# Editing a nanobody against a Rieske 2Fe-2S domain-containing protein

The target was a Rieske 2Fe-2S domain-containing protein from a Deltaproteobacteria bacterium.

Target sequence: MSVETPQQDPNPARQGSPRRSWLWKVGVYGLGAAFVQAVWSTFRFARATVSYGPPKKFNLGPLERFAPGLTTFVEGAGVFVKRDEQGVRAMSAVCTHLGCTVRSEGSGFVCPCHGSRYDEEGHVVSGPAPDPLAFYELKQDGKRHLVVDLARPVDPKTRLRGT

Starting nanobody, numbered sequentially rather than by an antibody scheme: QVQLQESGGGLVQPGGSLRLSCIASGRTLSLYRMGWFRQVPGKERTFVSGISWKDDKTYYVNSVKGRFTISRDRAKNTVYLQMNSLKPEDTAVYYCAAPQSRFEDFYWGQGTQVTVSS

Folding the sequences together gives this model.
């Protein structure tokens, strides 16, 4: 009397427990999703940090805002706009000693913080300031507005020739 | 310190004329220049014309050259802007302005409306 043992499914590992196989897939996809989320969050954070850097370009408005033969302080950009027959220049209003804003005085400038004095071309005349006031690149945009670039210092003789 | 009072604005037809006046009072011996700016609502104030107090050198924006004439009466501390051949694009509030020096530390008037419309 031979009783054949019922043949079990010959590949339990091949079929696997549906619950165990499903859990393994959920675990792998869950770890993958968490990794992608972490990479995405890190990338998004790095981009946001770069976006919060100080602005370097300022729109100063149309050329006609500036009276010919006068020097105009633009507070938002921290520059003096000098317009004359040779063209337009942008000079820093930031004292080279400790970064206070200079004021006009006579034909030149004075820093109210420690009394540094500058001539009309931004050269140091007296006081603790170590360097002359910088000049910055000016360009006109497509609307013919002046744009100053505080990241691009230029030679003090440089002029933007406006029409 | 210095007070500026404008007059002479109004409504005119295209091709018409107006004369703006600005009287300076107070500490007028320190004046460097007097002149005019104009402003259209929603836009920045823009330069129109100026006259140097010392040597009577005149300045004009290109769009008004040949049409506008700035002058002064030293005895009355008054500056005039004769506006001829007015165009609709000249419609604005006109402000008298006086810087204390070569810097734009302006004294301002109250403004006078100029409207050019048919």
């Amino acid at each position: 009397m031979s009783v054949e043992t019922p043949q079990q499914d010959p590949n339990p590992a091949r079929q696997g427990s549906p619950r165990r196989s499903w859990l393994w897939k959920v675990g792998v996809y869950g770890l993958g999703a968490a990794f992608v989320q972490a990479v995405w969050s890190t990338f998004r954070f790095a981009r946001a940090t770069v976006s919060y850097g100080p602005p370097k370009k300022f729109n100063l408005g149309p050329l006609e805002r500036f009276a010919p033969g006068l020097t105009t302080f633009v507070e938002g950009a921290g520059v003096f706009v000098k317009r004359d027959e040779q063209g337009v220049r942008a000079m820093s209003a930031v004292c080279t000693h400790l970064g206070c804003t200079v004021r006009s005085e006579g034909s030149g400038f004075v820093c109210p913080c420690h009394g540094s004095r500058y001539d009309e071309e931004g050269h140091v005349v007296s006081g603790p300031a170590p360097d002359p006031l910088a000049f910055y690149e000016l360009k006109q945009d497509g609307k013919r507005h002046l744009v100053v670039d505080l990241a691009r210092p230029v030679d003090p003789k440089t002029r933007l020739r406006g029409t | 310190q210095v007070q500026l009072q404008e007059s002479g604005g109004g409504l005119v037809q295209p091709g018409g004329s107006l004369r703006l006046s600005c009287i300076a009072s107070g500490r007028t011996l320190s004046l460097y220049r007097m002149g005019w700016f104009r402003q259209v609502p929603g836009k920045e104030r823009t330069f129109v014309s100026g006259i140097s107090w010392k040597d009577d050198k005149t300045y004009y924006v290109n769009s008004v050259k040949g049409r506008f004439t700035i002058s002064r009466d030293r005895a009355k501390n008054t500056v005039y802007l004769q506006m001829n051949s007015l165009k609709p694009e000249d419609t604005a509030v006109y402000y008298c302005a006086a810087p204390q020096s070569r810097f734009e530390d302006f004294y301002w008037g109250q403004g006078t409306q100029v409207t050019v419309s048919s």

All structures and changes in binding came from computation, not from measurement.

## Trial 1: Glu104Gln

Glu104Gln was modeled in the binder's CDR3, and it appeared to enhance binding. Glu104 had hydrogen-bonded to target Thr72 and the backbones of Ala67 and Thr71, while resting against Leu70 and Thr72. Glutamine kept all of this and added a hydrogen bond to the backbone of target Arg65, plausibly because an amide can donate where a carboxylate only accepts. The variant became the parent, the best design so far and the base for further edits.

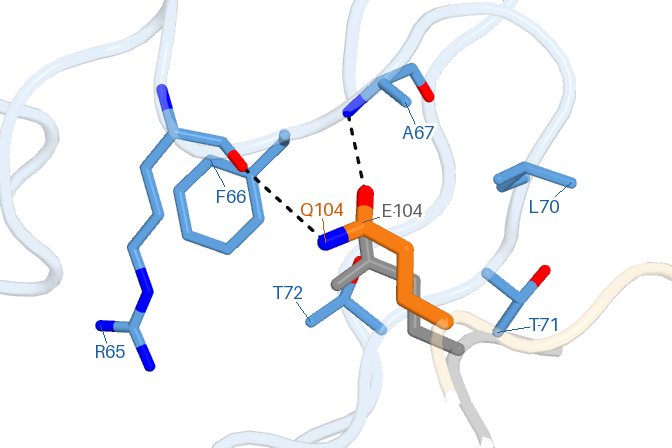
Glu104Gln, with the old side chain in gray, the new one in orange, and target Arg65, Ala67, Thr71 and Thr72 in blue. Throughout, dashed lines are the polar contacts of just the one model drawn; the text counts only contacts that most of the models share.

## Trial 2: Pro99Met + Gln104His

In predicted binding, Pro99Met + Gln104His was a large step backward from the parent. Both CDR3 residues had lain against target Leu70, and Gln104 had also supplied hydrogen bonds. The variant could not be placed reliably on the target, so its contacts were unknown and the trial could not separate the two edits.

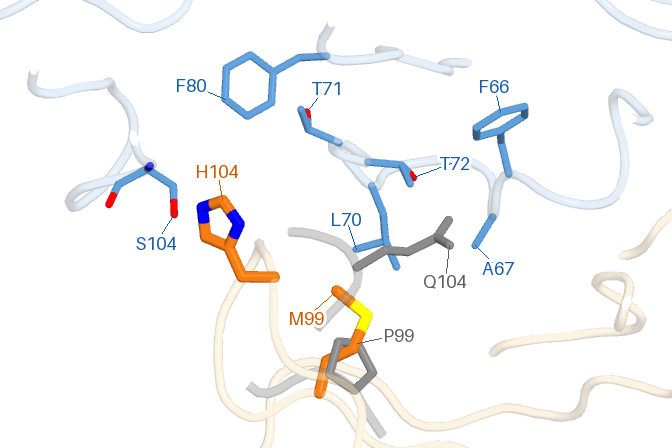
Pro99Met + Gln104His, overlaid on the parent's pose, near target Ala67, Leu70 and Thr72.

## Trial 3: Tyr32Asn

The Tyr32Asn variant was expected to bind far more weakly than the parent. Tyr32, in CDR1, had covered part of target Leu70. No dependable complex emerged, but a short, polar asparagine was probably a poor substitute for an aromatic ring beside that hydrophobic side chain.

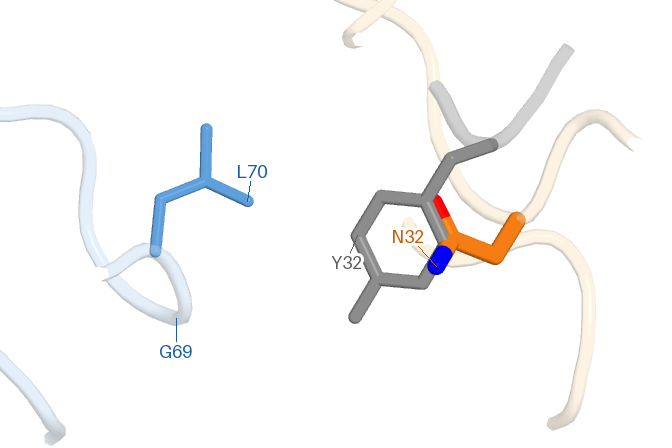
Tyr32Asn beside target Gly69 and Leu70.

## Trial 4: Arg33Ala + Phe103Tyr

Given Arg33Ala + Phe103Tyr, computed binding dropped sharply. In CDR1, Arg33 had hydrogen-bonded to the backbone of target Pro68 and touched Leu70. In CDR3, Phe103 had nestled among target Thr71, Ser104 and Phe109. The edits removed most of one side chain and added a hydroxyl to the other, but the resulting pose was too uncertain to show which mattered.

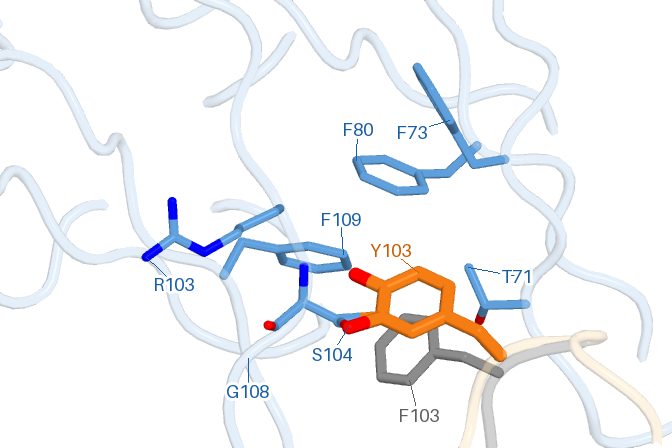
Phe103Tyr among target Thr71, Phe80, Ser104 and Phe109.

## Trial 5: Tyr59Gly

The binder with Tyr59Gly was predicted to bind much less avidly than the parent. Tyr59, in CDR2, had rested on target Pro68, a typically favorable pairing of an aromatic ring with proline. The variant had no trustworthy pose. Glycine's lack of a side chain, perhaps along with its flexibility, was the likely cause.

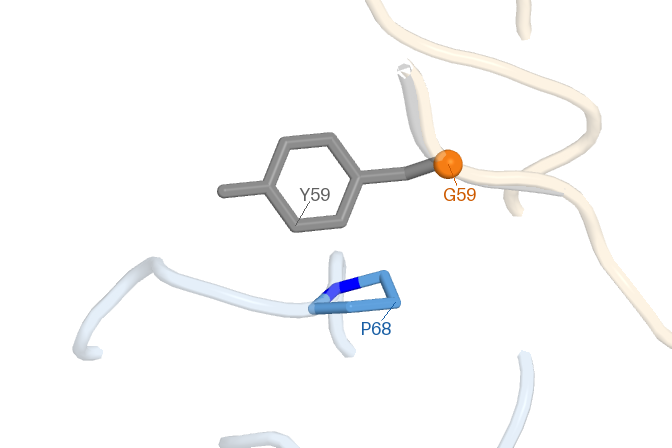
Tyr59Gly, overlaid on the parent's pose, beside target Pro68.

## Trial 6: Tyr59Ile + Phe103Asn

When modeled, Tyr59Ile + Phe103Asn appeared to impair binding severely. The pair took away both the ring on target Pro68 and the ring against target Thr71, Ser104 and Phe109. Either loss could have been responsible, and the new residues could not be located with confidence at the interface.

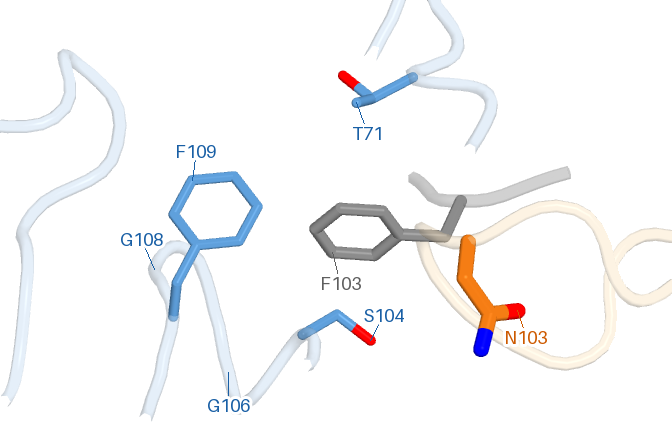
Phe103Asn, overlaid on the parent's pose, near target Thr71, Ser104 and Phe109.

## Trial 7: Tyr59Leu

For computed binding, Tyr59Leu was a major setback relative to the parent. Leucine kept a hydrophobic side chain at the position that had met target Pro68, yet the binding geometry was unresolved. This suggested that the site needed tyrosine's flat shape or reach as well as its nonpolar surface.

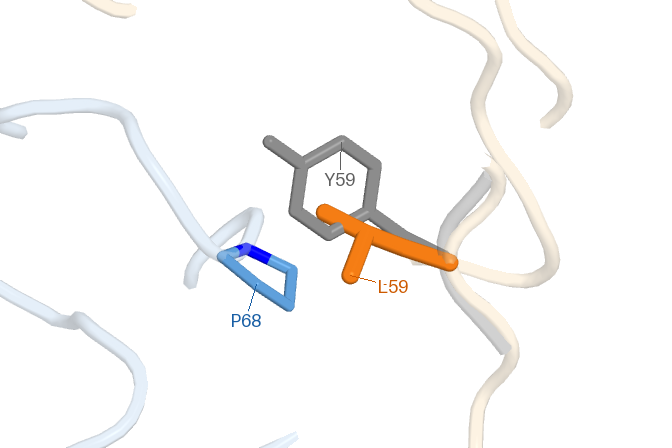
Tyr59Leu next to target Pro68.

## Trial 8: Gln104His

For Gln104His alone, the expectation was far weaker binding than the parent's. Gln104 had bonded to target Thr72 and the backbones of Arg65, Ala67 and Thr71, whereas the variant gave no credible arrangement. Histidine can also form hydrogen bonds, but its rigid ring may not have fitted these partners. This edit could have accounted for the loss in trial 2 by itself.

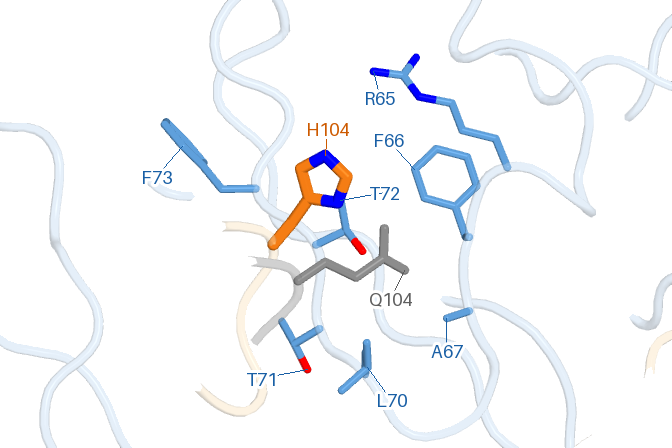
Gln104His with target Arg65, Ala67, Thr71 and Thr72.

## Trial 9: Gln100Leu + Arg102Pro

With Gln100Leu + Arg102Pro in CDR3, predicted binding rose. Binder position 102 gave up a salt bridge to target Glu120, kept its backbone hydrogen bond to Thr71, and now leaned on Ser107. Position 100 had no lasting contact before or after. Proline may have stiffened the loop in a useful shape, although neither edit was tested alone. Both passed into the new parent.

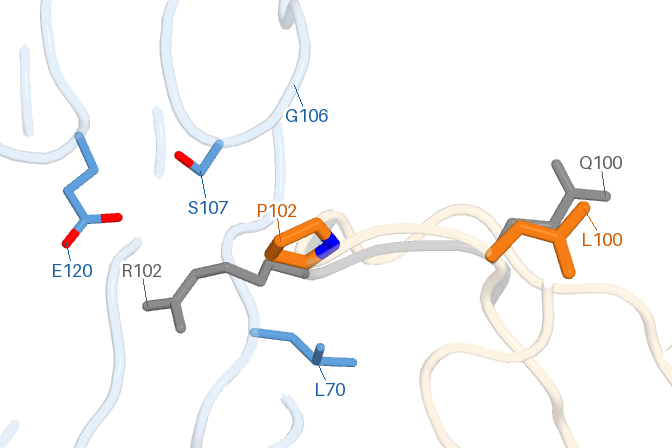
Gln100Leu + Arg102Pro with target Leu70, Gly106, Ser107 and Glu120.

## Trial 10: Ser52Arg + Pro99Ala

The binder carrying Ser52Arg + Pro99Ala was predicted to bind more avidly than the parent. Neither serine nor arginine at CDR2 position 52 engaged the target consistently, and Ala99 lost proline's contact with target Leu70. Elsewhere, framework Asn62 gained a hydrogen bond to the backbone of target Thr163. The edited residues' own contacts did not explain the gain. Both edits were carried forward.

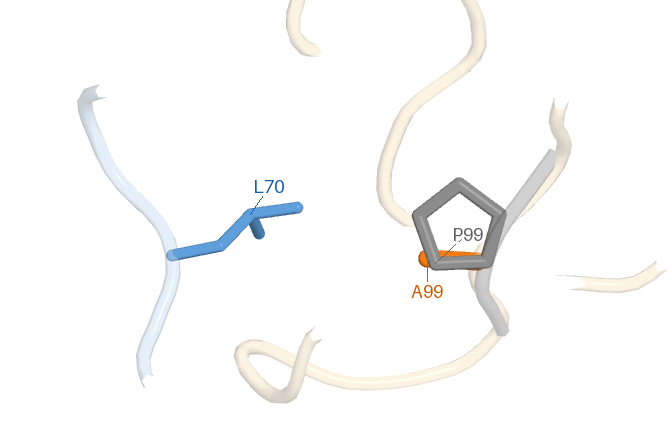
Pro99Ala near target Leu70.

## Trial 11: Tyr32Ile + Phe103Trp

Modeling Tyr32Ile + Phe103Trp indicated greatly impaired binding. Ile32 lost tyrosine's hold on target Leu70. Trp103 still met target Thr71, Phe80, Ser104 and Phe109, but traded contact with Ser107 for a hydrogen bond to the Gly106 backbone. Binder Gln104 gained packing against target Ala67, while binder Asn62 lost its hydrogen bond. Uncovering Leu70 and enlarging the ring at 103 were both possible causes.

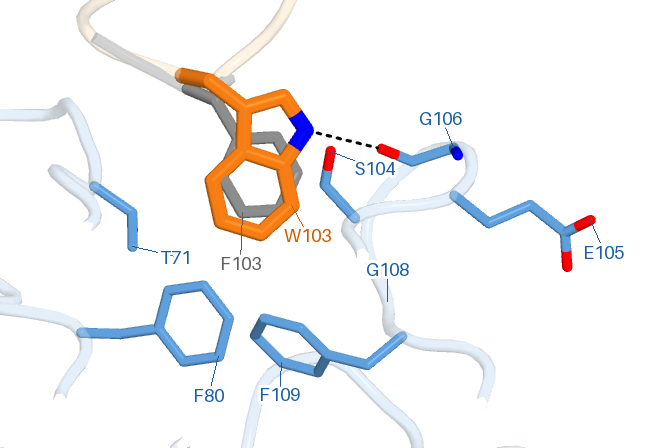
Phe103Trp among target Thr71, Phe80, Ser104, Gly106 and Phe109.

## Trial 12: Tyr32Leu

In terms of predicted binding, Tyr32Leu was a step backward from the parent. Leu32 did not maintain contact with target Leu70, and binder Tyr59 no longer touched target Gly69. Together with the asparagine and isoleucine variants, this suggested that position 32 needed the length or ring of tyrosine to reach Leu70.

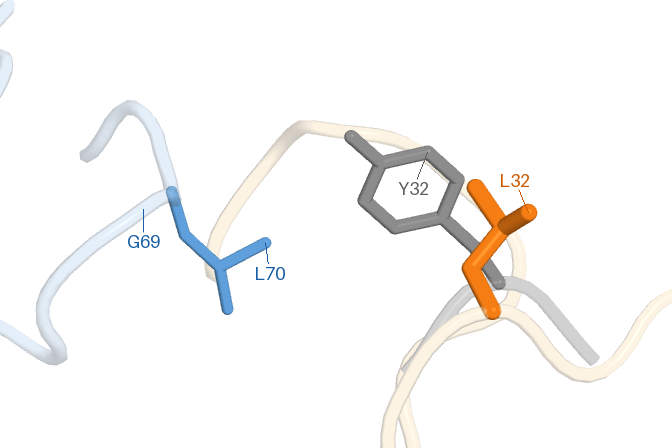
Tyr32Leu beside target Gly69 and Leu70.

## Trial 13: Phe103His

Binding of the Phe103His variant was expected to be weaker than the parent's. Histidine stayed against target Thr71, Ser104 and Phe109 and formed hydrogen bonds to Ser104 and the Gly106 backbone, but lost contact with Phe80 and Ser107. The bond from binder Asn62 to target Thr163 also disappeared. The new polar contacts apparently did not repay the lost packing in this partly aromatic pocket.

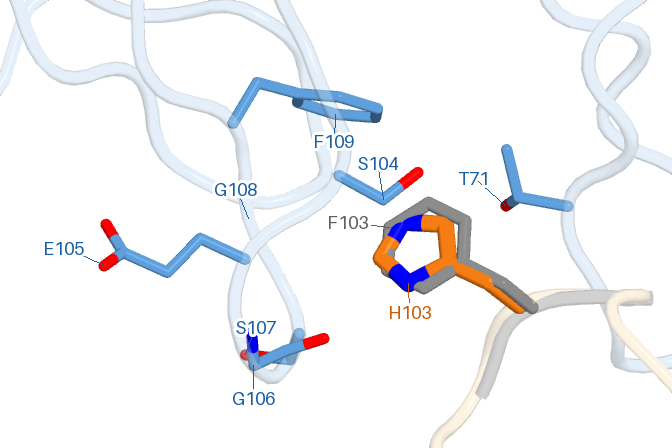
Phe103His with target Thr71, Ser104, Gly106, Ser107 and Phe109.

## Trial 14: Phe106Tyr

Given Phe106Tyr in CDR3, modeled binding fell steeply. Both rings lay against target Leu70, so the contacts left the loss unexplained. One possibility was that the added hydroxyl sat where it had no polar partner.

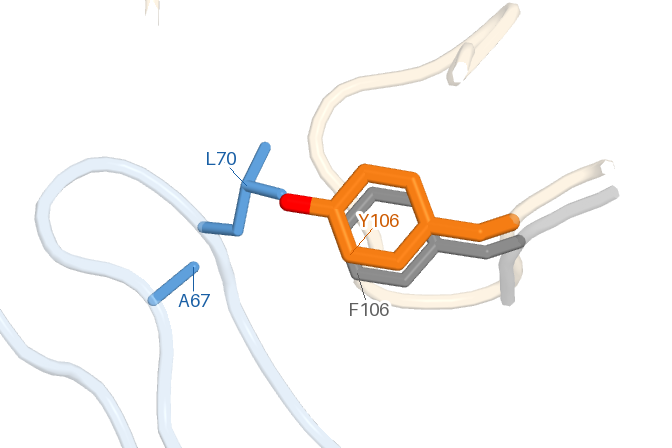
Phe106Tyr near target Ala67 and Leu70.

## Trial 15: Gln104Glu

With Gln104Glu, which restored the starting residue, the binder was predicted to bind less avidly than the parent. Glutamate lost the hydrogen bond to the backbone of target Arg65 and the contact with Phe66, and binder Asn62 lost its bond to target Thr163. The result mirrored trial 1 and again pointed to a neutral amide as the better match for this stretch of backbone.

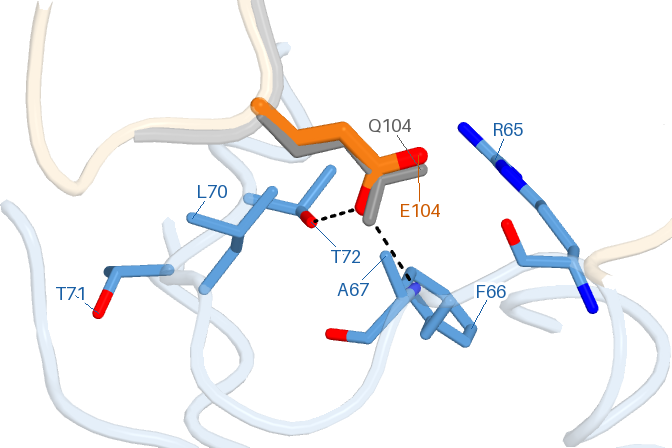
Gln104Glu with target Arg65, Phe66, Ala67 and Thr72.

## Trial 16: Tyr59Gln + Ser101Arg

As modeled, Tyr59Gln + Ser101Arg appeared to weaken binding drastically. Tyr59 had lain across target Pro68 and Gly69, whereas Ser101 in CDR3 had only grazed target Leu70. The variant's placement was unreliable. Earlier edits at position 59 made the missing tyrosine a likely cause, but an effect of the bulky, charged Arg101 could not be excluded.

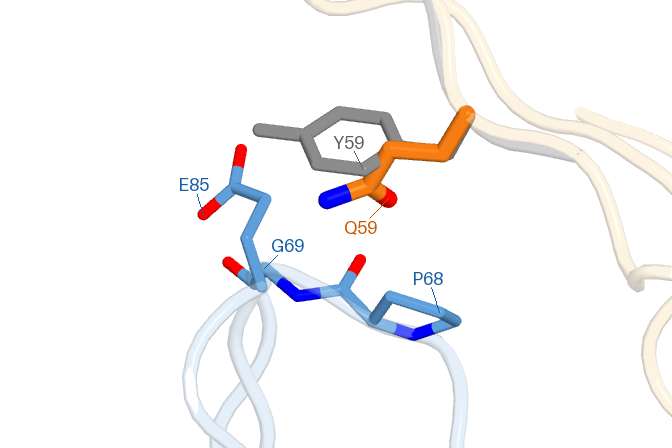
Tyr59Gln, overlaid on the parent's pose, near target Pro68, Gly69 and Glu85.

## Trial 17: Ser101Thr

In computed binding, Ser101Thr was neither a clear gain nor a clear loss. Threonine brushed target Leu70, as serine had, and also skimmed target Gly106, so this peripheral position seemed to have room for a methyl group. Binder Asn62 lost its hydrogen bond to target Thr163 without evident cost. The parent was retained.

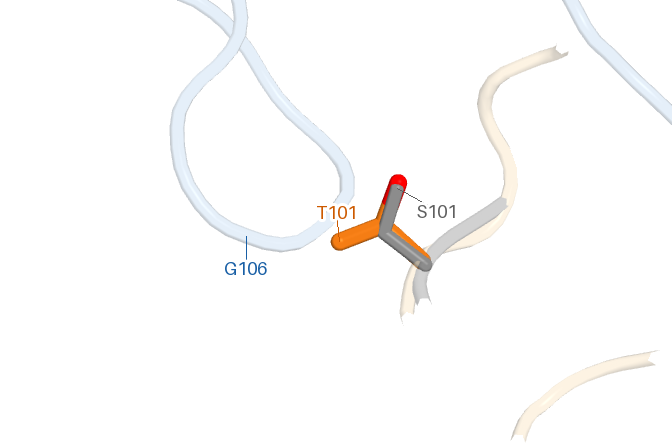
Ser101Thr beside target Gly106.

## Trial 18: Arg33His

The Arg33His variant was expected to bind about on par with the parent. Histidine stayed on target Leu70 but lacked arginine's hydrogen bond to the Pro68 backbone, and binder Asn62 again lost its bond. New packing of binder Lys57 on target Glu85, and of binder Phe106 on target Ala67, may have compensated. The edit was not carried forward.

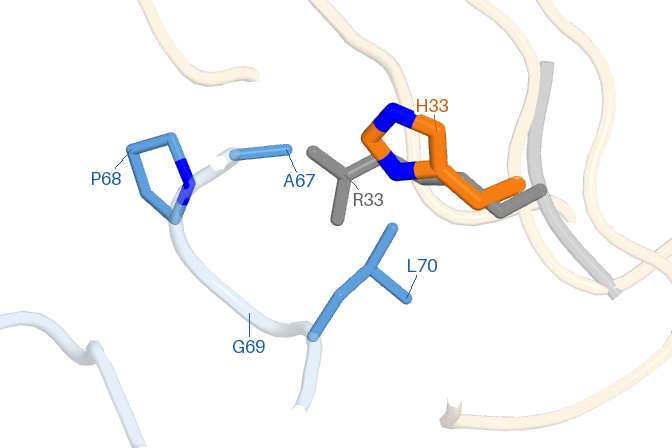
Arg33His with target Ala67, Pro68, Gly69 and Leu70.

## Ser52Arg + Pro99Ala + Gln100Leu + Arg102Pro + Glu104Gln

The best design was the parent established in trial 10, which also carried the edits from trials 1 and 9. It was predicted to bind far better than the starting nanobody, and its interface was modeled with confidence.

Final sequence: QVQLQESGGGLVQPGGSLRLSCIASGRTLSLYRMGWFRQVPGKERTFVSGIRWKDDKTYYVNSVKGRFTISRDRAKNTVYLQMNSLKPEDTAVYYCAAALSPFQDFYWGQGTQVTVSS

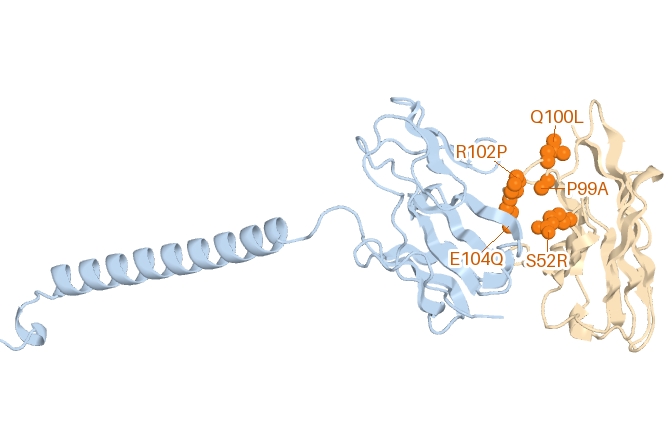
The final complex, with the target in pale blue, the binder in pale orange, and side chains that differ from the start as orange spheres.

## What the predictions favored

The predictions favored a binder that gripped the target from Glu64 to Thr72. Binder Tyr32, Arg33 and Phe106 surrounded target Leu70, and Tyr59 covered target Pro68 and Gly69. Position 104 did best with the neutral amide of glutamine, which bonded to the target backbone. Position 103 did best with an unsubstituted phenyl ring against target Thr71, Phe80, Ser104, Ser107 and Phe109. Framework Phe37, Thr46 and Phe47 made further contacts, and binder Lys57 formed a salt bridge with target Glu85, but these positions were never edited.

There was more freedom at binder positions 99 to 102. Ala99 with Arg52, and Leu100 with Pro102, were favored as pairs, and threonine was tolerated at 101, as was histidine at 33. The salt bridge to target Glu120 and the hydrogen bond to target Thr163 both seemed dispensable.

The predictions argued against replacing binder Tyr32 or Tyr59 with smaller, nonaromatic residues, even hydrophobic ones. They also disfavored histidine or glutamate at 104, a hydroxyl on the ring at 106, and trading the packing of Phe103 for extra hydrogen bonds.